A glutamine with an amide able both to give and to accept hydrogen bonds stood among nonpolar side chains on a helix of the target, a STAS domain-containing protein from Thiomicrospira. The binder was a nanobody, numbered here sequentially along its chain. All structures and binding effects were computed rather than measured, and they may be mistaken.

Target sequence: MSSQVTLPENLTIHHINDHFAELKQSILSENENLVFDAGQIDSIDTSGLQMLLALVENLKSREVSFNWQNVNSTLKDNALNIGLVSQLQLQ

Starting nanobody: QVQLQESGGGLVQAGGSLRLSCAASGSSAGVFVRGWYRQAPGKQREFVAISKPMADNLAGSVKGRFTISRDNAKNTVYLQMNSLEPEDTAVYYCNVYSQVGFYWGQGTQVTVSA

In silico complex, binder last:
């Protein structure tokens, strides 16, 4: 069984605490496969990228597979700028 | 609940070195990602470094001068700051993302005099 987690529009330092609480709960209930939908991301800063890395590292530590869909240039360009493309599996 | 305590800040002359520490305490299911950020007077908080299980990442402006490292047995991450410049003057914050939540430390002041 796979689930989709839709990432919010603003993954920035001003919103990240509430987003992490909600997203963490969503991914902790998944045991098999998860798909991140990045299509709504309009802004992301380094704290948002650090949060995504934390979510991905949680899934990896539990051996839960994940994939991305609707990756846009906002997410990919910002991940490239700080060297996280491989770690987030955005290649 | 996780508590973060930064230490090691202070006053140093340009060209000097400081080593910051960020010790995590409290109950946690594990620490996934830790970071260092800094905030200079009148500026927004900016990225300095992220410590990850497989690789570390540093901001371009501090690359070659700062090094991030960790001691997982002590739940501590370090920021070694060499060749300090007055532009490095800021409050330095660590943060952590963990299974129990996202937390900032209280900050430690670094002041670099000319």
């Amino acid at each position: 069984m796979s689930s989709q987690v839709t990432l919010p529009e603003n993954l920035t330092i001003h919103h990240i605490n509430d987003h992490f609480a909600e997203l963490k709960q969503s991914i902790l209930s998944e045991n098999e496969n998860l798909v991140f939908d990045a299509g709504q991301i309009d802004s992301i800063d380094t704290s948002g990228l650090q949060m995504l890395l934390a979510l991905v590292e949680n899934l990896k530590s539990r051996e839960v597979s994940f994939n991305w869909q609707n990756v846009n240039s906002t997410l990919k360009d910002n991940a490239l700028n700080i060297g996280l493309v491989s770690q987030l599996q955005l290649q | 609940q996780v508590q973060l305590q930064e230490s090691g800040g202070g006053l140093v002359q340009a060209g000097g070195s400081l080593r910051l520490s960020c010790a995590a305490s409290g109950s946690s299911a594990g620490v996934f990602v830790r970071g260092w950020y800094r905030q200079a007077p009148g500026k927004q908080r900016e990225f300095v470094a992220i410590s990850k299980p497989m690789a570390d990442n540093l901001a371009g402006s501090v690359k070659g001068r700062f090094t991030i490292s960790r001691d997982n047995a002590k739940n501590t991450v370090y920021l070694q700051m060499n060749s300090l410049e007055p532009e490095d003057t800021a409050v330095y914050y660590c943060n952590v993302y963990s299974q129990v939540g996202f937390y900032w430390g209280q900050g430690t002041q670094v002041t670099v005099s000319a």

That glutamine was the target's Gln50. The starting nanobody had no reliably modelled placement on the target. Each step was compared with the parent sequence, meaning the best design up to that point.

In our computational screen, F32I+N95L was predicted to weaken binding. It replaced an aromatic ring in CDR1 and an amide in CDR3 with aliphatic side chains. Neither version docked convincingly, so no contact explained the loss.

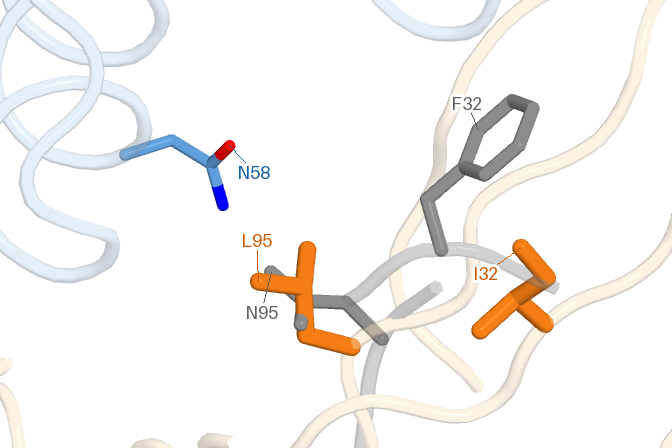
F32I+N95L near the target's Asn58, with the old binder laid onto the new pose, old side chains gray, new ones orange and target residues blue. Each close-up shows one of several predicted models, with close polar atoms joined by dashes; some don't hold up in repeat predictions, and the text doesn't count them.

Once P53K was introduced, the modelled interaction weakened. A flexible, positive lysine replaced a rigid proline in CDR2, but the placement stayed uncertain and the cause unknown.

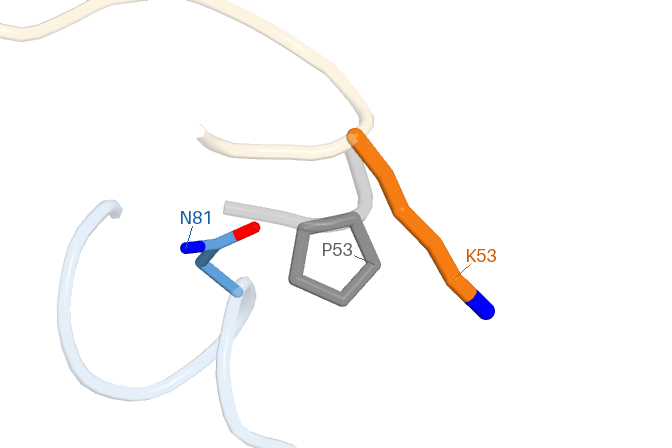
P53K near the target's Asn81, with the old binder laid onto the new pose.

The next step tried I50V, and binding dropped, per the model. This shortened a CDR2 side chain by one carbon, again with no dependable pose to interpret.

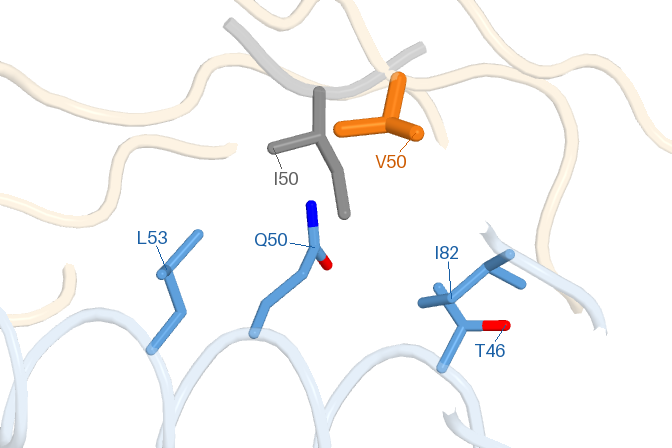
I50V with the target's Thr46, Gln50, Leu53 and Ile82.

When F32L+Y97N+F102I went into the binder, predicted affinity fell. Aromatic rings disappeared from CDR1 and CDR3 together, and the complex remained too uncertain to single out any change.

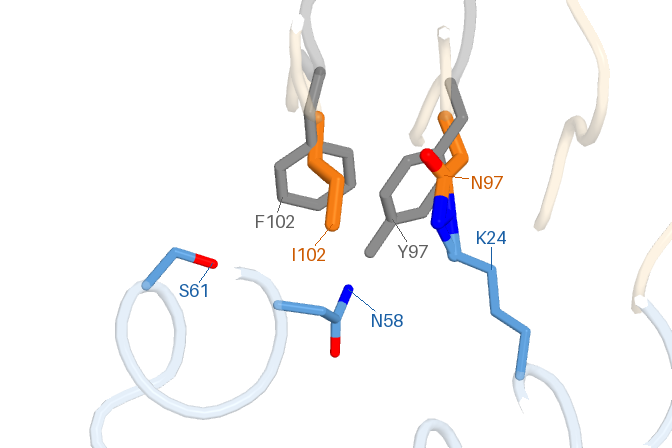
Y97N+F102I near the target's Lys24, Asn58 and Ser61, with the old binder laid onto the new pose.

In the screen, Y97F was predicted to strengthen binding greatly, and it was carried forward. A credible pose now emerged, with Phe97 in CDR3 resting against the target's Ile16, Phe20, Gln50, Met51 and Ala54. Only a hydroxyl had been removed. Burying a hydroxyl without a partner is costly, so this largely nonpolar patch probably suited the bare ring better than tyrosine.

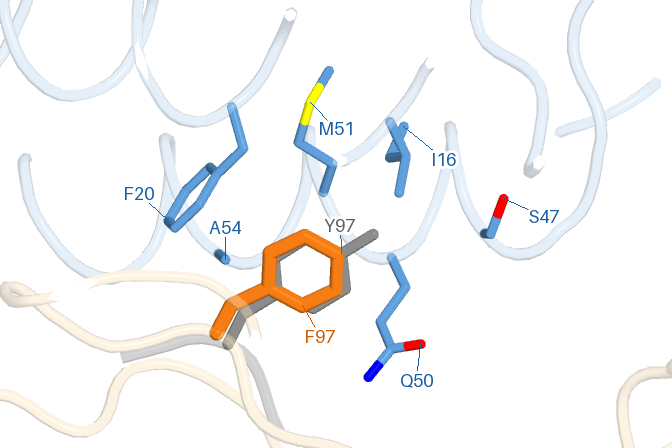
Y97F with the target's Ile16, Phe20, Gln50, Met51 and Ala54.

With F32L+K52S+M54R introduced, the computed interaction strengthened, and all three changes joined the parent sequence. In CDR1, Leu32 kept the old ring's contacts with the target's Ala54 and Asn58 but not Phe20. In CDR2, Ser52 lay against the target's Glu57, whereas lysine had reached Leu53, Leu84 and Gln87. Arg54 replaced a methionine with no stable contact and formed a salt bridge to the target's Glu57, though close to the like-charged Lys60. Elsewhere, the binder's Gln99 gained a hydrogen bond to the target's Asn58, and framework Phe47 met the target's Ile82. No single change could be credited.

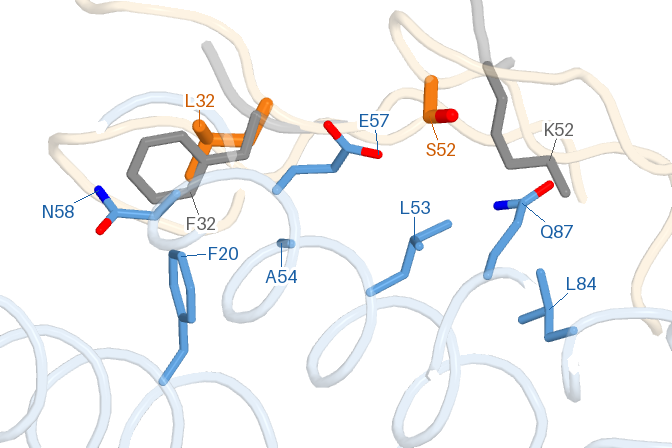
F32L+K52S with the target's Phe20, Leu53, Ala54, Glu57, Asn58 and Gln87.

G35H+F97V was tried, and modelled binding dropped. Where glycine had only grazed the target's Gln50, His35 hydrogen-bonded to it and to Thr46. However, Val97 no longer reached the target's Ile16 or Met51, and framework Tyr37 lost its hydrogen bonds to the target's backbone at Thr46 and Ser47. The new polar contacts apparently could not make up for those losses.

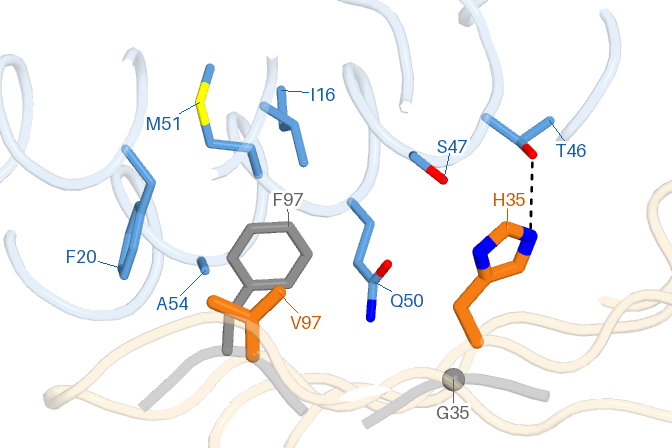
F97V+G35H with the target's Ile16, Phe20, Thr46, Gln50 and Met51.

Putting G35H+F97H+S98K into the binder made predicted affinity fall sharply. No trustworthy pose remained. The binder's Gly35 and Ser98 had been marginal contacts, so a polar histidine at 97, facing the nonpolar patch, was a plausible but unproven cause.

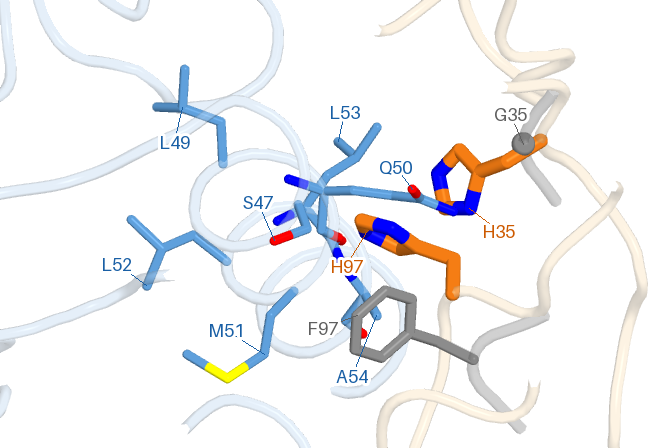
F97H+G35H near the target's Gln50, Met51 and Ala54, with the variant laid onto the earlier design's pose.

Our screen predicted that L32I+G101P would weaken binding substantially. Ile32 touched the target's Glu57 instead of Ala54 and Asn58. Pro101 in CDR3 met the target's Asn17, whereas glycine had brushed Phe20 and Lys24. The binder's Gln99 also lost its hydrogen bond to the target's Asn58. Both new residues restrict the backbone, which may have displaced the loops.

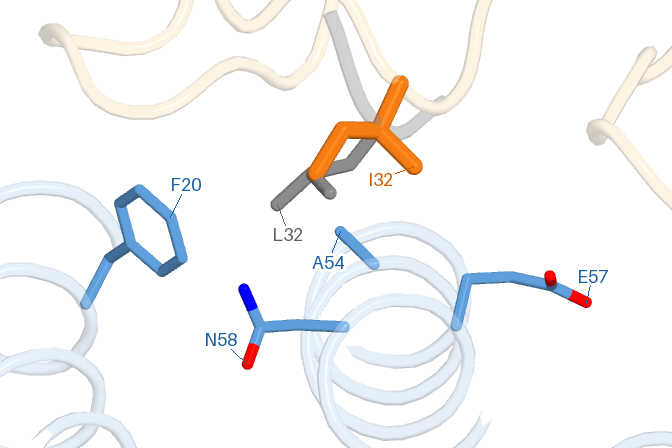
L32I with the target's Phe20, Ala54, Glu57 and Asn58.

Once V33A+F97V+S98G was introduced, the predicted interaction became far weaker, and the model could no longer place the binder reliably. Val33 in CDR1 had rested on the target's Gln50, Leu53 and Ala54. Shrinking it along with the binder's Phe97 probably removed too much central packing, though Gly98 may also have loosened CDR3.

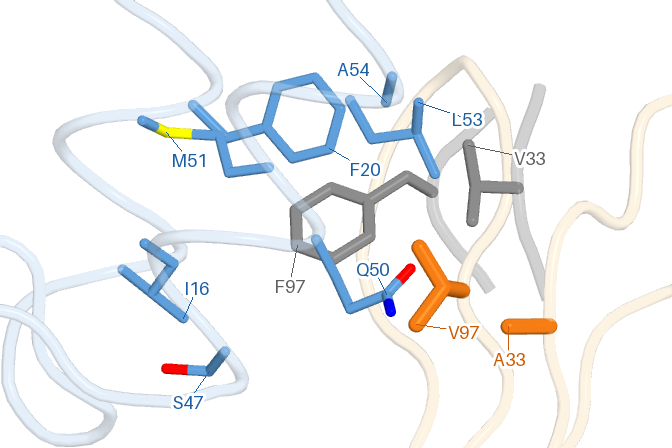
F97V+V33A with the target's Phe20, Gln50, Met51, Leu53 and Ala54.

Another step tried P53G+R54Q+S98G, and binding dropped steeply in the model. The binder's Pro53 and Arg54 had both touched the target's Glu57, but neither replacement held any lasting contact, and the salt bridge vanished. Gly98, like serine, only skimmed the target's Phe20 and Lys24. The added glycines may have left the loops too flexible.

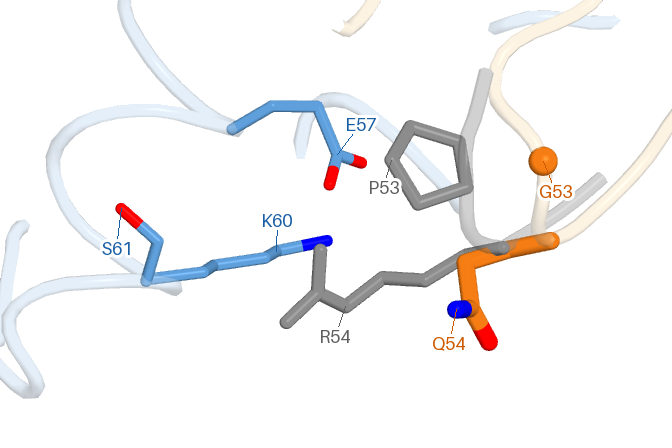
R54Q+P53G with the target's Glu57, Lys60 and Ser61.

When G101R was put into the binder, its expected affinity fell. Arg101 made only glancing contact with the target's Asn17 and Phe20. The neighboring Phe102 gained a backbone hydrogen bond to the target's Asn17, but the binder's Leu32 came away from the target's Ala54 and Asn58. Since this change came alone, it suggested that glycine's small size or backbone freedom helped seat the binder.

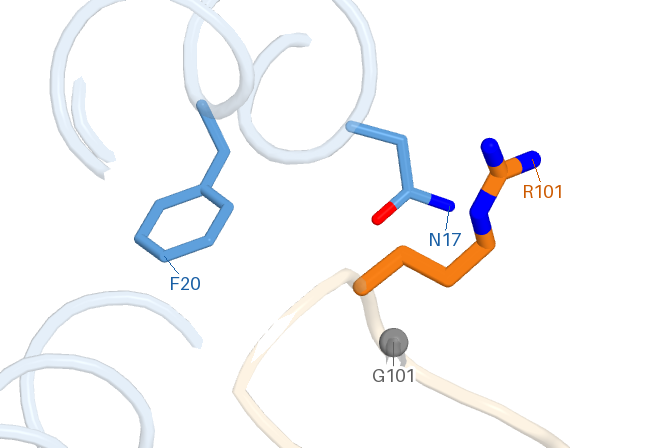
G101R with the target's Asn17 and Phe20.

In the computational screen, S52Q+S98T+G101V was predicted to weaken binding markedly. The longer Gln52 lay on the target's Leu53 instead of Glu57, while Thr98 and Val101 merely brushed the target's Phe20. The binder's Leu32 left the target's Asn58, and Pro53 left the target's Glu57. The extra bulk seemed to disturb existing packing.

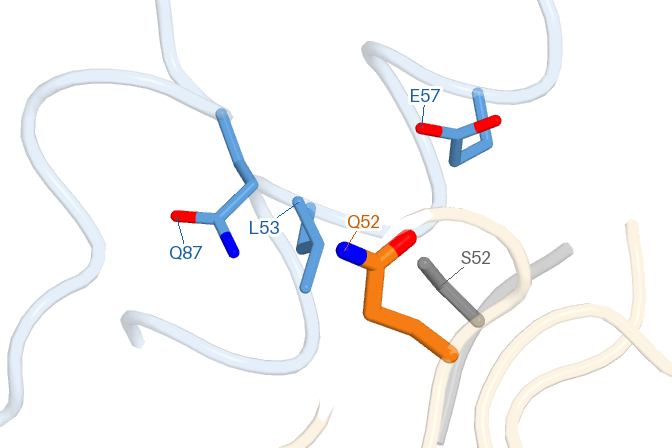
S52Q with the target's Leu53, Glu57 and Gln87.

After V33N+F102I was introduced, the modelled interaction strengthened, and this became the parent sequence. Asn33 gave up valine's contacts with the target's Leu53 and Ala54 but hydrogen-bonded to both the backbone and side chain of the target's Gln50, one amide complementing another. Ile102 in CDR3 touched the target's Ile16, Asn17 and Phe20, where phenylalanine had met only Ile16. Either change could have helped. F102I had also been in an earlier losing step, but with different companions and no settled pose.

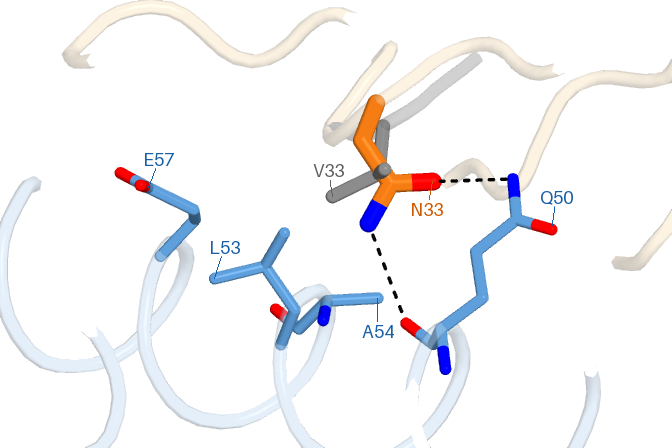
V33N with the target's Gln50, Leu53, Ala54 and Glu57.

S98D+Q99L was tried, and computed binding dropped a long way. Leu99 retained a backbone hydrogen bond to the target's Lys24 but could not reproduce glutamine's bond to the target's Asn58. Asp98 hardly touched the target's Phe20 and found no salt bridge. Both the missing bond and the unpaired charge may have been costly.

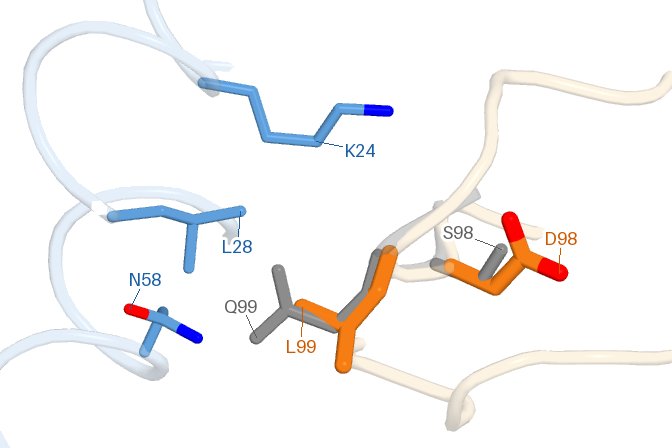
Q99L+S98D with the target's Lys24, Leu28 and Asn58.

With Q99V+I102S in the binder, predicted affinity fell heavily. Val99 nestled against the target's Ile27, Leu28 and Asn58 but lost the hydrogen bonds to Lys24 and Asn58. Ser102 hydrogen-bonded to the target's Asn17 while abandoning Ile16 and Phe20. Each position had seemingly traded away the chemistry that suited it, polar at 99 and nonpolar at 102.

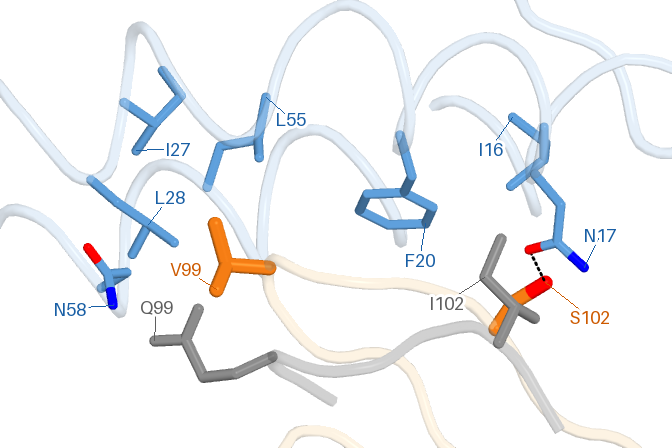
Q99V+I102S with the target's Ile16, Asn17, Phe20, Leu28 and Asn58, the old binder laid onto the new pose.

In our screen, R54Q+N57T+Q99E was predicted to leave binding about the same, so the parent sequence stayed. Gln54 touched the target's Lys60 but lacked the salt bridge to Glu57. Thr57 in CDR2 kept asparagine's hydrogen bond to the target's Ile82 backbone, lost those to Gly83 and Gln87, and met Leu84. Glu99 preserved the bonds to the target's Lys24 and Asn58. The salt bridge therefore looked dispensable here, perhaps because removing arginine also relieved repulsion from the target's Lys60.

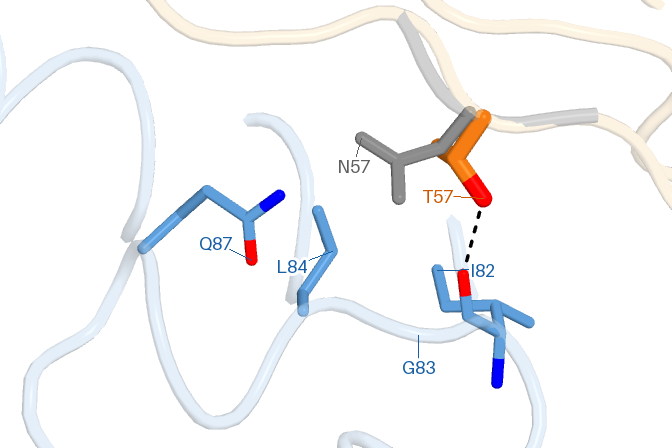
N57T with the target's Ile82, Gly83, Leu84 and Gln87.

The best design overall carried F32L+V33N+K52S+M54R+Y97F+F102I. It had a confidently modelled interface and was predicted to bind far better than the starting nanobody.

Final nanobody: QVQLQESGGGLVQAGGSLRLSCAASGSSAGVLNRGWYRQAPGKQREFVAISSPRADNLAGSVKGRFTISRDNAKNTVYLQMNSLEPEDTAVYYCNVFSQVGIYWGQGTQVTVSA

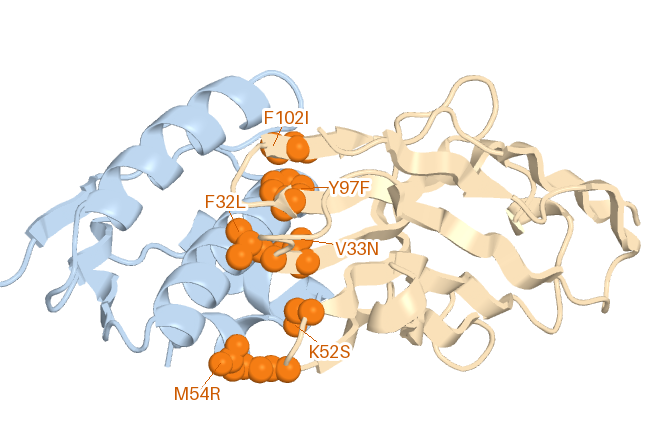
The whole final complex, with the target pale blue, the binder pale orange and side chains that differ from the start as orange spheres.

For this target, the predictions favored a nonpolar core with well-placed hydrogen bonds. The clearest preference was phenylalanine at binder position 97, against the target's Phe20, Met51 and Ala54, with Ile102 covering Ile16 and Phe20 nearby. The target's Gln50 was best served by polar partners, namely the binder's Asn33, Tyr37 and Asn95. Binder position 99 seemed to need a hydrogen-bonding side chain, glutamine or glutamate, for the target's Asn58, which Leu32 also touched. In CDR2, Pro53 and Arg54 lay against the target's Glu57, while the small, polar Ser52 and Asn57 bonded to the target's Gln87.

The predictions argued against tyrosine at binder position 97 and against replacing Gly101. With less certainty, because the changes came in groups, they also disfavored smaller or polar residues at 97, aliphatic residues at 99, serine at 102, histidine at 35, and replacing Pro53 or Ser98.